User: The target is a DUF1795 domain-containing protein from Actinomycetota: MPHRSFRWLACRLVPVPNPRKRAAVGLALLLAAGCGGGGGKAKERVVRGEGFTFAAPLGWMVDRRGGVIQVQNGTDLVSVTRYPLLRRFRPELWAKVVPELDRAASAVAKQQAGTVVDPQTVTVGGQRARRYDVRYDRAGRKLTERITFVLREKVEYLLLCRYDRGGPADVCELLLRSFRLAAA

The starting antibody Fv, numbered sequentially along each chain, is: VH: QVQLVQSGAEVKKPGASVKVSCKGSGYTFTLYKIHWVRQAPGQRLEWIGEIILFLGAAKYNQKFKGRVTLTVDISASTAYMELSSLRSEDTAVYYCARSNFGPLGGNVLDIWGQGTLVTVSS VL: DVVMTQSPLSLPVTPGEPASISCRSSQSLIFLDGKNFLNWYLQKPGQSPQLLIYGGSNRASGVPDRFSGSGSGTDFTLKISRVEAEDVGVYYCMQTVEYPHTFGQGTKVEIK

Here is the predicted structure of the unmutated complex.
Amino acid sequence: MPHRSFRWLACRLVPVPNPRKRAAVGLALLLAAGCGGGGGKAKERVVRGEGFTFAAPLGWMVDRRGGVIQVQNGTDLVSVTRYPLLRRFRPELWAKVVPELDRAASAVAKQQAGTVVDPQTVTVGGQRARRYDVRYDRAGRKLTERITFVLREKVEYLLLCRYDRGGPADVCELLLRSFRLAAA
Amino acid sequence: QVQLVQSGAEVKKPGASVKVSCKGSGYTFTLYKIHWVRQAPGQRLEWIGEIILFLGAAKYNQKFKGRVTLTVDISASTAYMELSSLRSEDTAVYYCARSNFGPLGGNVLDIWGQGTLVTVSS
Amino acid sequence: DVVMTQSPLSLPVTPGEPASISCRSSQSLIFLDGKNFLNWYLQKPGQSPQLLIYGGSNRASGVPDRFSGSGSGTDFTLKISRVEAEDVGVYYCMQTVEYPHTFGQGTKVEIK
Repeated sequence: MPHRSFRWLACRLVPVPNPRKRAAVGLALLLAAGCGGGGGKAKERVVRGEGFTFAAPLGWMVDRRGGVIQVQNGTDLVSVTRYPLLRRFRPELWAKVVPELDRAASAVAKQQAGTVVDPQTVTVGGQRARRYDVRYDRAGRKLTERITFVLREKVEYLLLCRYDRGGPADVCELLLRSFRLAAA
Repeated sequence: QVQLVQSGAEVKKPGASVKVSCKGSGYTFTLYKIHWVRQAPGQRLEWIGEIILFLGAAKYNQKFKGRVTLTVDISASTAYMELSSLRSEDTAVYYCARSNFGPLGGNVLDIWGQGTLVTVSS
Repeated sequence: DVVMTQSPLSLPVTPGEPASISCRSSQSLIFLDGKNFLNWYLQKPGQSPQLLIYGGSNRASGVPDRFSGSGSGTDFTLKISRVEAEDVGVYYCMQTVEYPHTFGQGTKVEIK
């Protein structure tokens, strides 16, 4: 992957001509605390959704359709989908929910003629979440699609990101590190 | 093999409710969404809503303003659509159809039920 | 709502001749991963709709190769290279990029 697409170690929100560049390196890091830095070319922007935010590389195309937020550059893709649940999720339901999430990930893999790898429980946005990597081939490219389910109250958030297999997963790490839910 | 089988035709009066069932067989029912689509006589197809079966998450066409409720009985591999406060313009054939789960799946309706005629008359 | 407009609404054809159906959307159907969220269905007389084309141009399993889909964004075309008697029915395009998902008016293909 070209580093210009993934340079958030030095994130900036907008190409600001300069005025705070020397003093703003630390300040930009404070302003982008959820995204992992800013320092020139690999700037980040905050993308806002209904009850959540996340960071994405500055200059990537943001599109909002059908309750899905997409941020894309070439084959690299980030999306967040909000699904209102019919039943309230409570943390004590986790053991019952994990098999259902595992089945959902299998469905995604089957759609792609791919394989689910590395299922794991992680923390995202202060919530327990279930993460999967789906490996598949498309048009001669080897791809990984990272799928993360975050559940809180009556909402499920599907966090999706994709990158070339064997390349850096920086966009996925930025998404998961920066994802925040609004206060309940 | 892979099929969706719906409940039989219904005749209802205005103000009543109807609940149409859609039973899946020949595949793992919970790995797909179920959509509901209707067709009034001589009219185009109209999307009513969809349900993701493993957590019961649903989305609705706002035209129905909460008159529609989608549910599922996973143990029976059966999805349900309940439409309340029926009006004569709700007379239509109601279809269930499945699609792949996930945002990259494109909501492709690859298997359809046979349809259920609901007639609303005084 | 995304408005889907089909043309023509009625298409009488002679068996063995080509047919072409246009579908236009009020907004672009390109979205996630650069894909077109546009599908084509055929409803034969007395039957449920059946999938023909998905993603603008991909034939569904079991669909004869005389059917093809093309176009992108807002303008899509379904072509039948040589119409057969079994191809009669109403053809619908459907967008799935926005809620509610919406269908075109339908194009009735019939033998003249």

Model: All structures and binding outcomes here are computed predictions, not experimental measurements.

User: Does VH F101L cost us anything in binding?

Model: Yes, predicted binding drops, so the starting design stays as the reference. In CDR-H3, Phe101 rests against the target's helical Ala104 and Val108, and its backbone hydrogen-bonds to target Gln111. The leucine variant has no reliable pose, suggesting that this patch needs a larger, aromatic side chain.

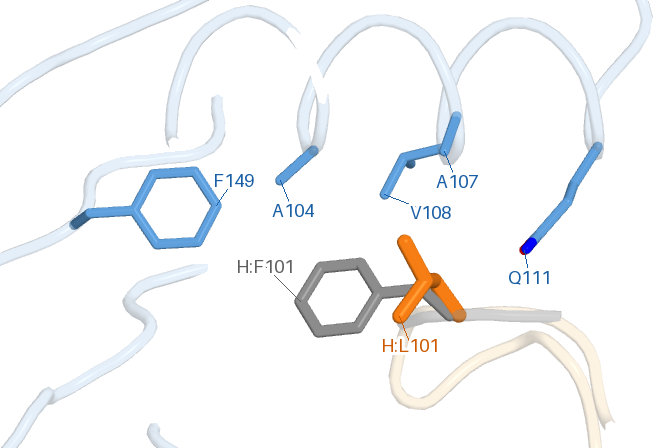
VH F101L near target Ala104, Val108 and Gln111, with the old side chain gray, the new one orange and target residues blue. Here and below, any dashes link polar atoms that lie close in one sampled model; the discussion ignores those that don't recur across predictions.

User: Verdict on VL G34L?

Model: Strongly detrimental, by prediction. Gly34 in CDR-L1 only grazes target Gln72, and with leucine the antibody cannot be placed confidently. So slight a contact does not explain the loss.

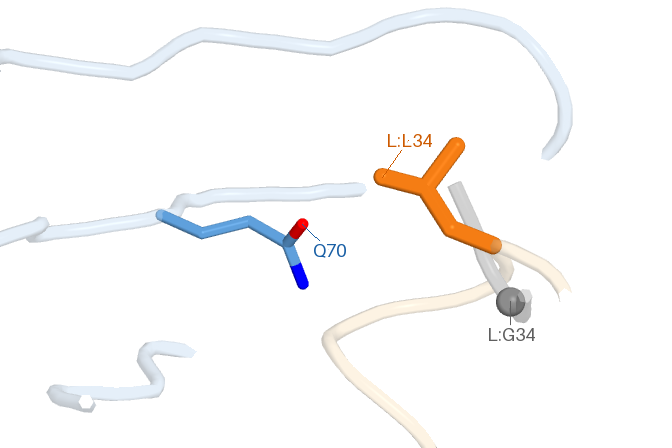
VL G34L overlaid on the reference pose, near target Gln70.

User: Is VH F54N a neutral change?

Model: No, it is predicted to be detrimental. Phe54 in CDR-H2 lies against target Glu100 and Ala104. Asparagine yields no dependable pose, probably because a small polar amide cannot cover the helix as a ring does.

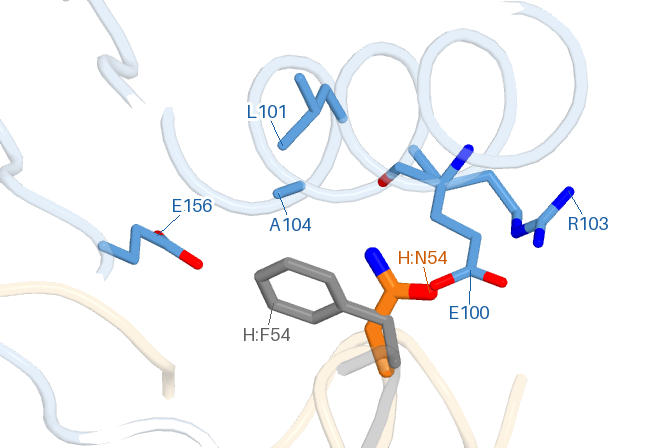
VH F54N overlaid on the reference pose, near target Glu100, Leu101 and Ala104.

User: Does VL G34A compromise binding relative to the reference?

Model: Yes, modelled binding suffers badly. Glycine's faint contact with target Gln72 again gives way to an uncertain pose. Since even a methyl group hurts, CDR-L1 may need a backbone shape that only glycine readily adopts.

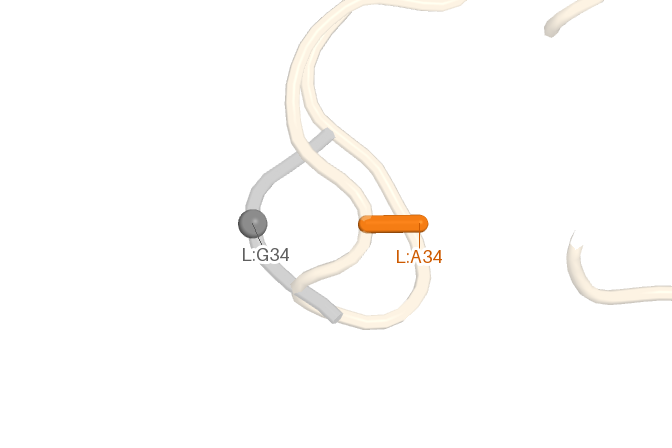
VL G34A overlaid on the reference pose, with no target residue close enough to draw.

User: Does VH L55Y cost us any binding?

Model: Yes, the predicted loss is large. Leu55 in CDR-H2 makes a nonpolar contact with the target's loop residue Leu85, whereas the tyrosine variant finds no trustworthy pose. Its longer, rigid side chain may not fit.

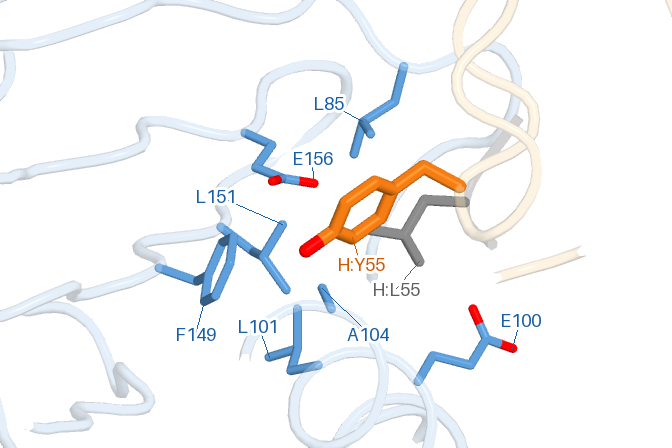
VH L55Y overlaid on the reference pose, near target Leu85, Leu151 and Glu156.

User: Verdict on VH G102Y?

Model: Beneficial in the prediction, and this variant becomes the reference. Gly102 in CDR-H3 hardly reaches target Gln111. Tyrosine contacts target Val108 and hydrogen-bonds to target Gln112 and Glu145, apparently filling vacant space with a nonpolar ring and a polar tip.

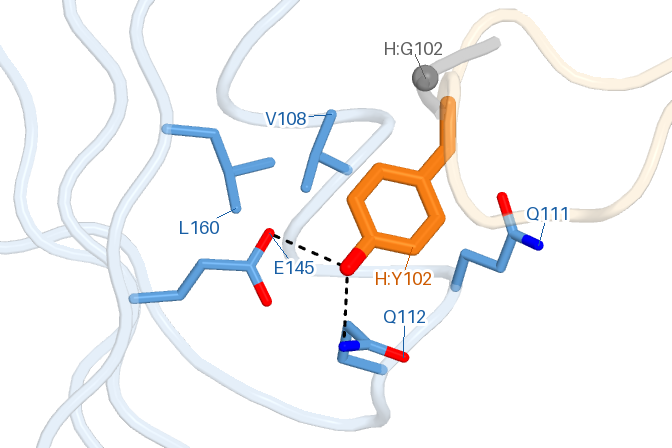
VH G102Y with target Val108, Gln112 and Glu145.

User: Is VH P103L neutral as far as binding goes?

Model: Yes, predicted binding is about the same, and the reference keeps proline. This CDR-H3 position trades contact with target Leu158 for target Val68. One hydrophobic contact on the strands plausibly compensates for the other.

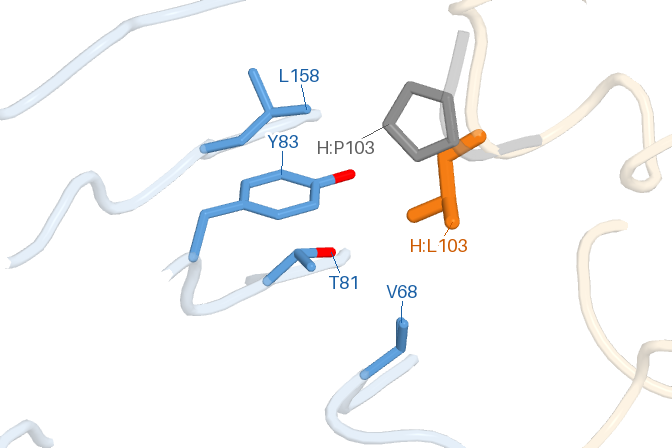
VH P103L with target Val68, Thr81 and Leu158.

User: Does VH A57G compromise binding?

Model: No, it is a predicted improvement and is carried forward. Ala57 in CDR-H2 skims target Tyr83 through Leu86, and glycine skims much the same stretch. The contacts do not explain the gain; less bulk or a freer backbone may help the loop settle.

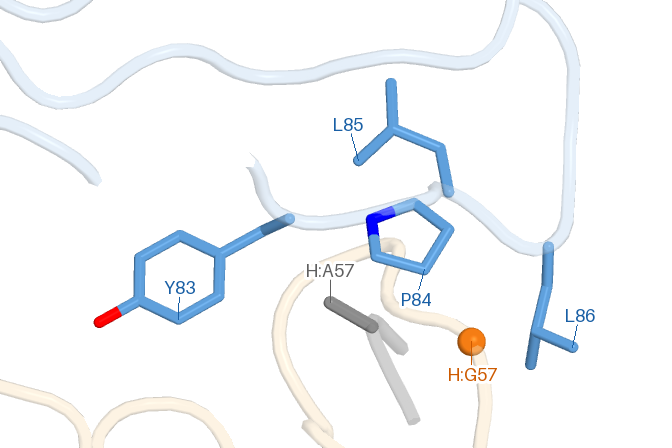
VH A57G beside target Tyr83, Pro84, Leu85 and Leu86.

User: Does VH Y102L cost us anything?

Model: Yes, computed binding falls sharply. In the current reference, Tyr102 nestles among target Val108, Ile147, Leu158 and Leu160 and hydrogen-bonds to target Glu145. Leucine touches target Val108, Phe149 and Leu158 but cannot make that bond. A new backbone hydrogen bond from VL Leu32 to target Gln70 does not compensate, and hydrophobicity alone seems insufficient at VH 102.

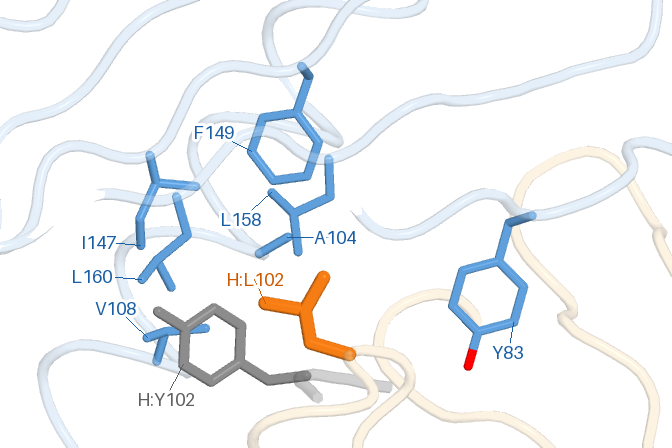
VH Y102L with target Val108, Phe149 and Leu158.

User: Verdict on VH Y102M?

Model: Detrimental, as modelled. Methionine leans on target Gln111, giving up tyrosine's hydrophobic contacts and its bond to target Glu145. VH Phe101 also loses target Ala104 and Val108, and VH Leu55 loses target Leu85. A flexible chain may brace the interface less well than a ring.

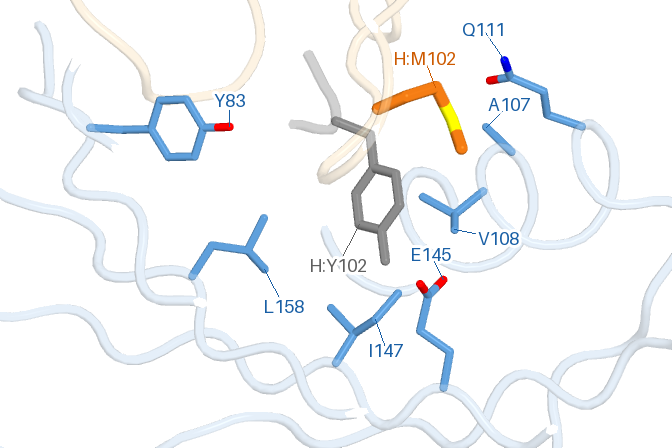
VH Y102M with target Val108, Gln111 and Glu145.

User: Is VH Y102F a neutral replacement?

Model: No, it is expected to weaken binding. Removing just the hydroxyl eliminates the bond to target Glu145, and the ring retains only target Val108. VH Phe101, VH Pro103 and VL Leu32 also lose packing. The hydroxyl likely anchors the ring in place.

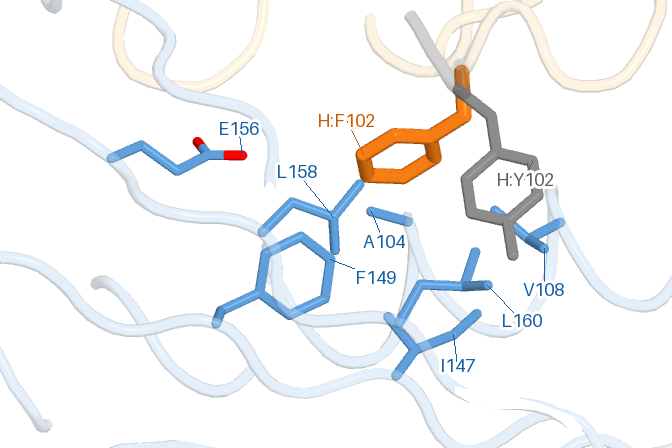
VH Y102F with target Val108, Ile147 and Leu160.

User: Does VH F101W compromise binding relative to the reference?

Model: No, predicted binding improves, making this the new reference. Tryptophan keeps phenylalanine's contacts with target Ala104, Val108 and Phe149 and adds Leu158, though a backbone hydrogen bond to target Tyr83 goes. VH Phe54 shifts from target Leu101 to Ala104. The larger ring system seems to bridge helix and strands more fully.

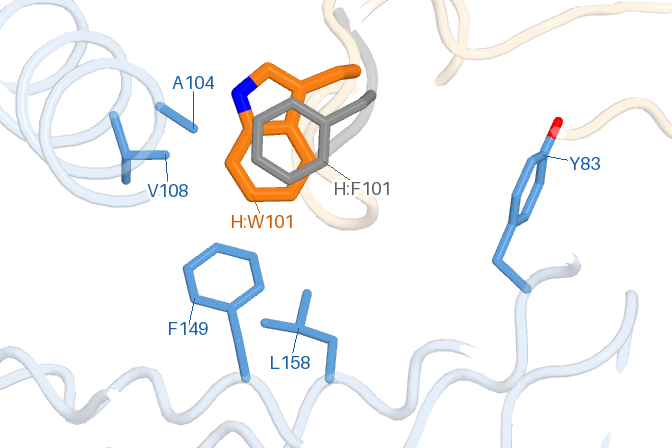
VH F101W with target Ala104, Val108, Phe149 and Leu158.

User: Does VH Y102Q cost us any binding?

Model: Yes, a great deal in the prediction. Glutamine hydrogen-bonds to target Gln111 instead of Glu145 and abandons tyrosine's hydrophobic neighbors. Despite some new contacts elsewhere, VH Trp101 loses target Leu158 and VH Pro103 loses target Thr81. A polar tip without the ring appears inadequate too.

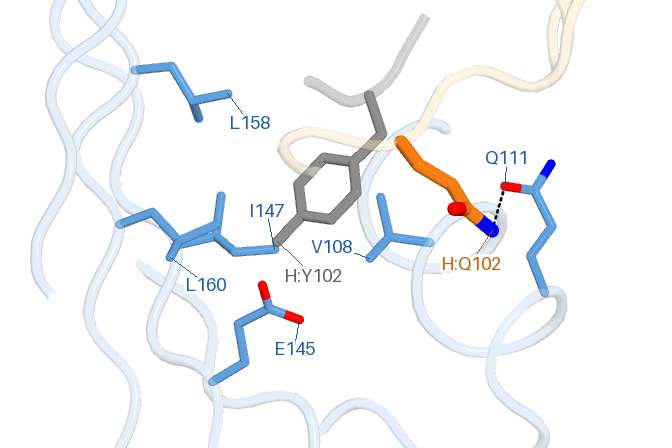
VH Y102Q with target Gln111, Glu145 and Leu158.

User: Verdict on VH G57L?

Model: Predicted to be highly detrimental. Where glycine only brushes the target, leucine presses on target Pro84. VH Glu50 and Lys59 lose their hold on target Tyr83, although VH Trp101 gains contact there, and VL Ile30 loses its backbone bond to target Arg65. Bulk here probably displaces surrounding contacts.

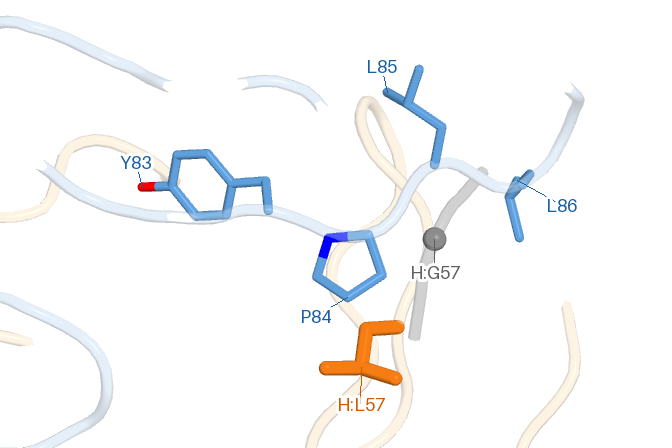
VH G57L beside target Tyr83, Pro84 and Leu86.

User: Is VH F54Y neutral for binding?

Model: Yes, roughly neutral as computed, so phenylalanine stays. Tyrosine preserves the contact with target Ala104 and adds a hydrogen bond to target Glu156. Meanwhile, target Tyr83 exchanges VH Glu50 and Lys59 for VH Trp101 and Pro103. These gains and losses may cancel.

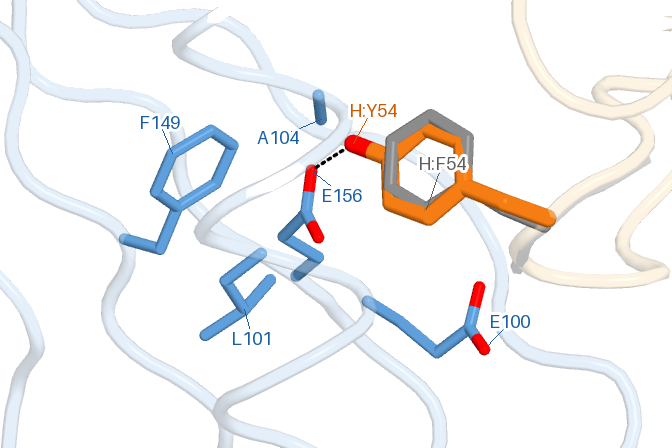
VH F54Y with target Ala104, Phe149 and Glu156.

User: Does VH G56E compromise binding?

Model: No, it improves modelled binding and joins the reference. Gly56 in CDR-H2 scarcely meets target Leu86. Glutamate makes a backbone-to-backbone hydrogen bond with it and a salt bridge with target Arg87. VH Phe54 gains target Leu101 while VH Leu55 loses target Leu85. The charge pairing likely helps secure the two loops together.

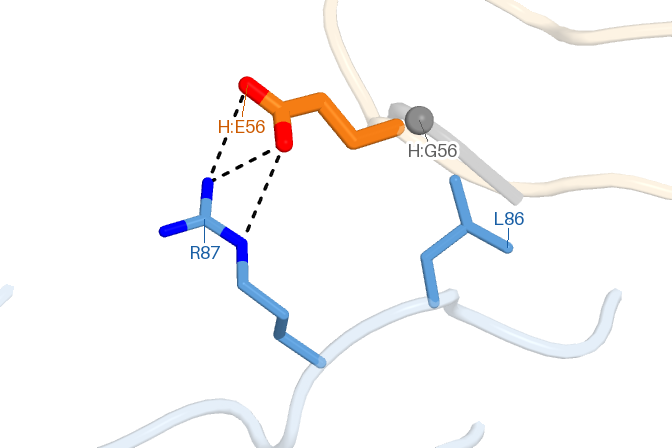
VH G56E with target Leu86 and Arg87.

User: Does VH W101F cost us anything?

Model: Yes, predicted binding is far weaker, so tryptophan stays. Phenylalanine still meets target Ala104 and Val108, but loses Phe149, Leu158 and the hydrogen bond to the Ala104 backbone. New hydrogen bonds from VH Thr30 to target Arg103 and from VH Lys59 to the backbone of target Arg82 do not compensate. Both tryptophan's size and its ring NH probably matter.

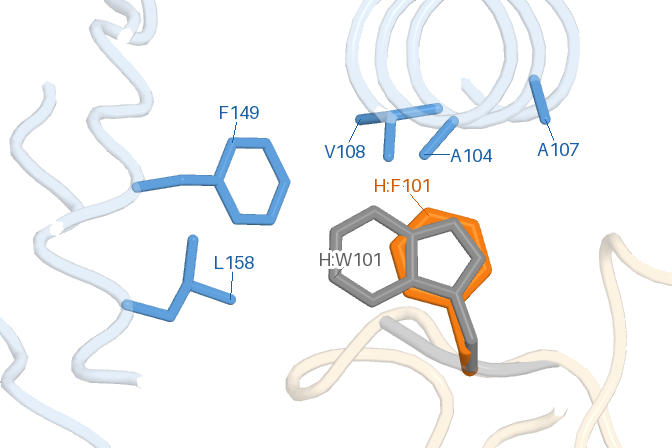
VH W101F with target Ala104, Val108, Phe149 and Leu158.

User: Which design is best overall?

Model: The variant with VH G56E + A57G + F101W + G102Y, which has a confidently modelled interface and is predicted to bind far better than the start: VH: QVQLVQSGAEVKKPGASVKVSCKGSGYTFTLYKIHWVRQAPGQRLEWIGEIILFLEGAKYNQKFKGRVTLTVDISASTAYMELSSLRSEDTAVYYCARSNWYPLGGNVLDIWGQGTLVTVSS VL: DVVMTQSPLSLPVTPGEPASISCRSSQSLIFLDGKNFLNWYLQKPGQSPQLLIYGGSNRASGVPDRFSGSGSGTDFTLKISRVEAEDVGVYYCMQTVEYPHTFGQGTKVEIK

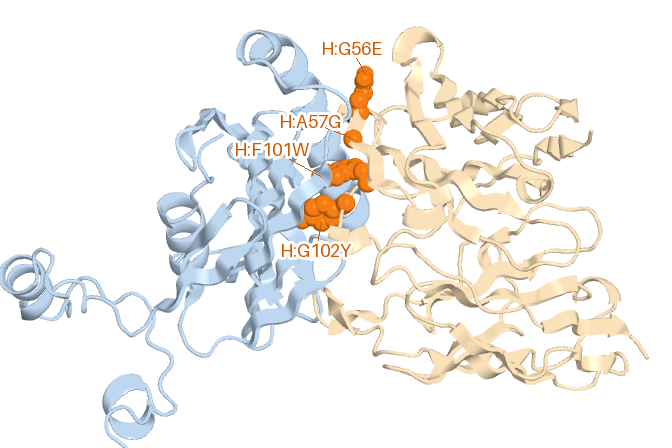
The final complex, with the target pale blue, the binder pale orange and side chains that differ from the start as orange spheres.

User: What does this target want from a binder?

Model: The predictions favor large aromatics in CDR-H3, against the hydrophobic surface formed by the target's helix and strands. VH 101 prefers tryptophan, spanning target Ala104, Val108, Phe149 and Leu158. VH 102 prefers tyrosine, with its ring packed and its hydroxyl reaching target Glu145. VH 103 accepts proline or leucine.

In CDR-H2, they favor phenylalanine or tyrosine at VH 54, leucine at 55, glutamate at 56 opposite target Arg87, and glycine at 57. In the modelled complex, VL Phe31 also covers target Arg65 and Val68, and VL Asp33 pairs with target Arg138 and Arg162, though no replacement tests either.

The predictions argue against adding a side chain at VL 34 or VH 57, putting asparagine at VH 54 or tyrosine at VH 55, shrinking VH Trp101, and removing either the ring or the hydroxyl of VH Tyr102.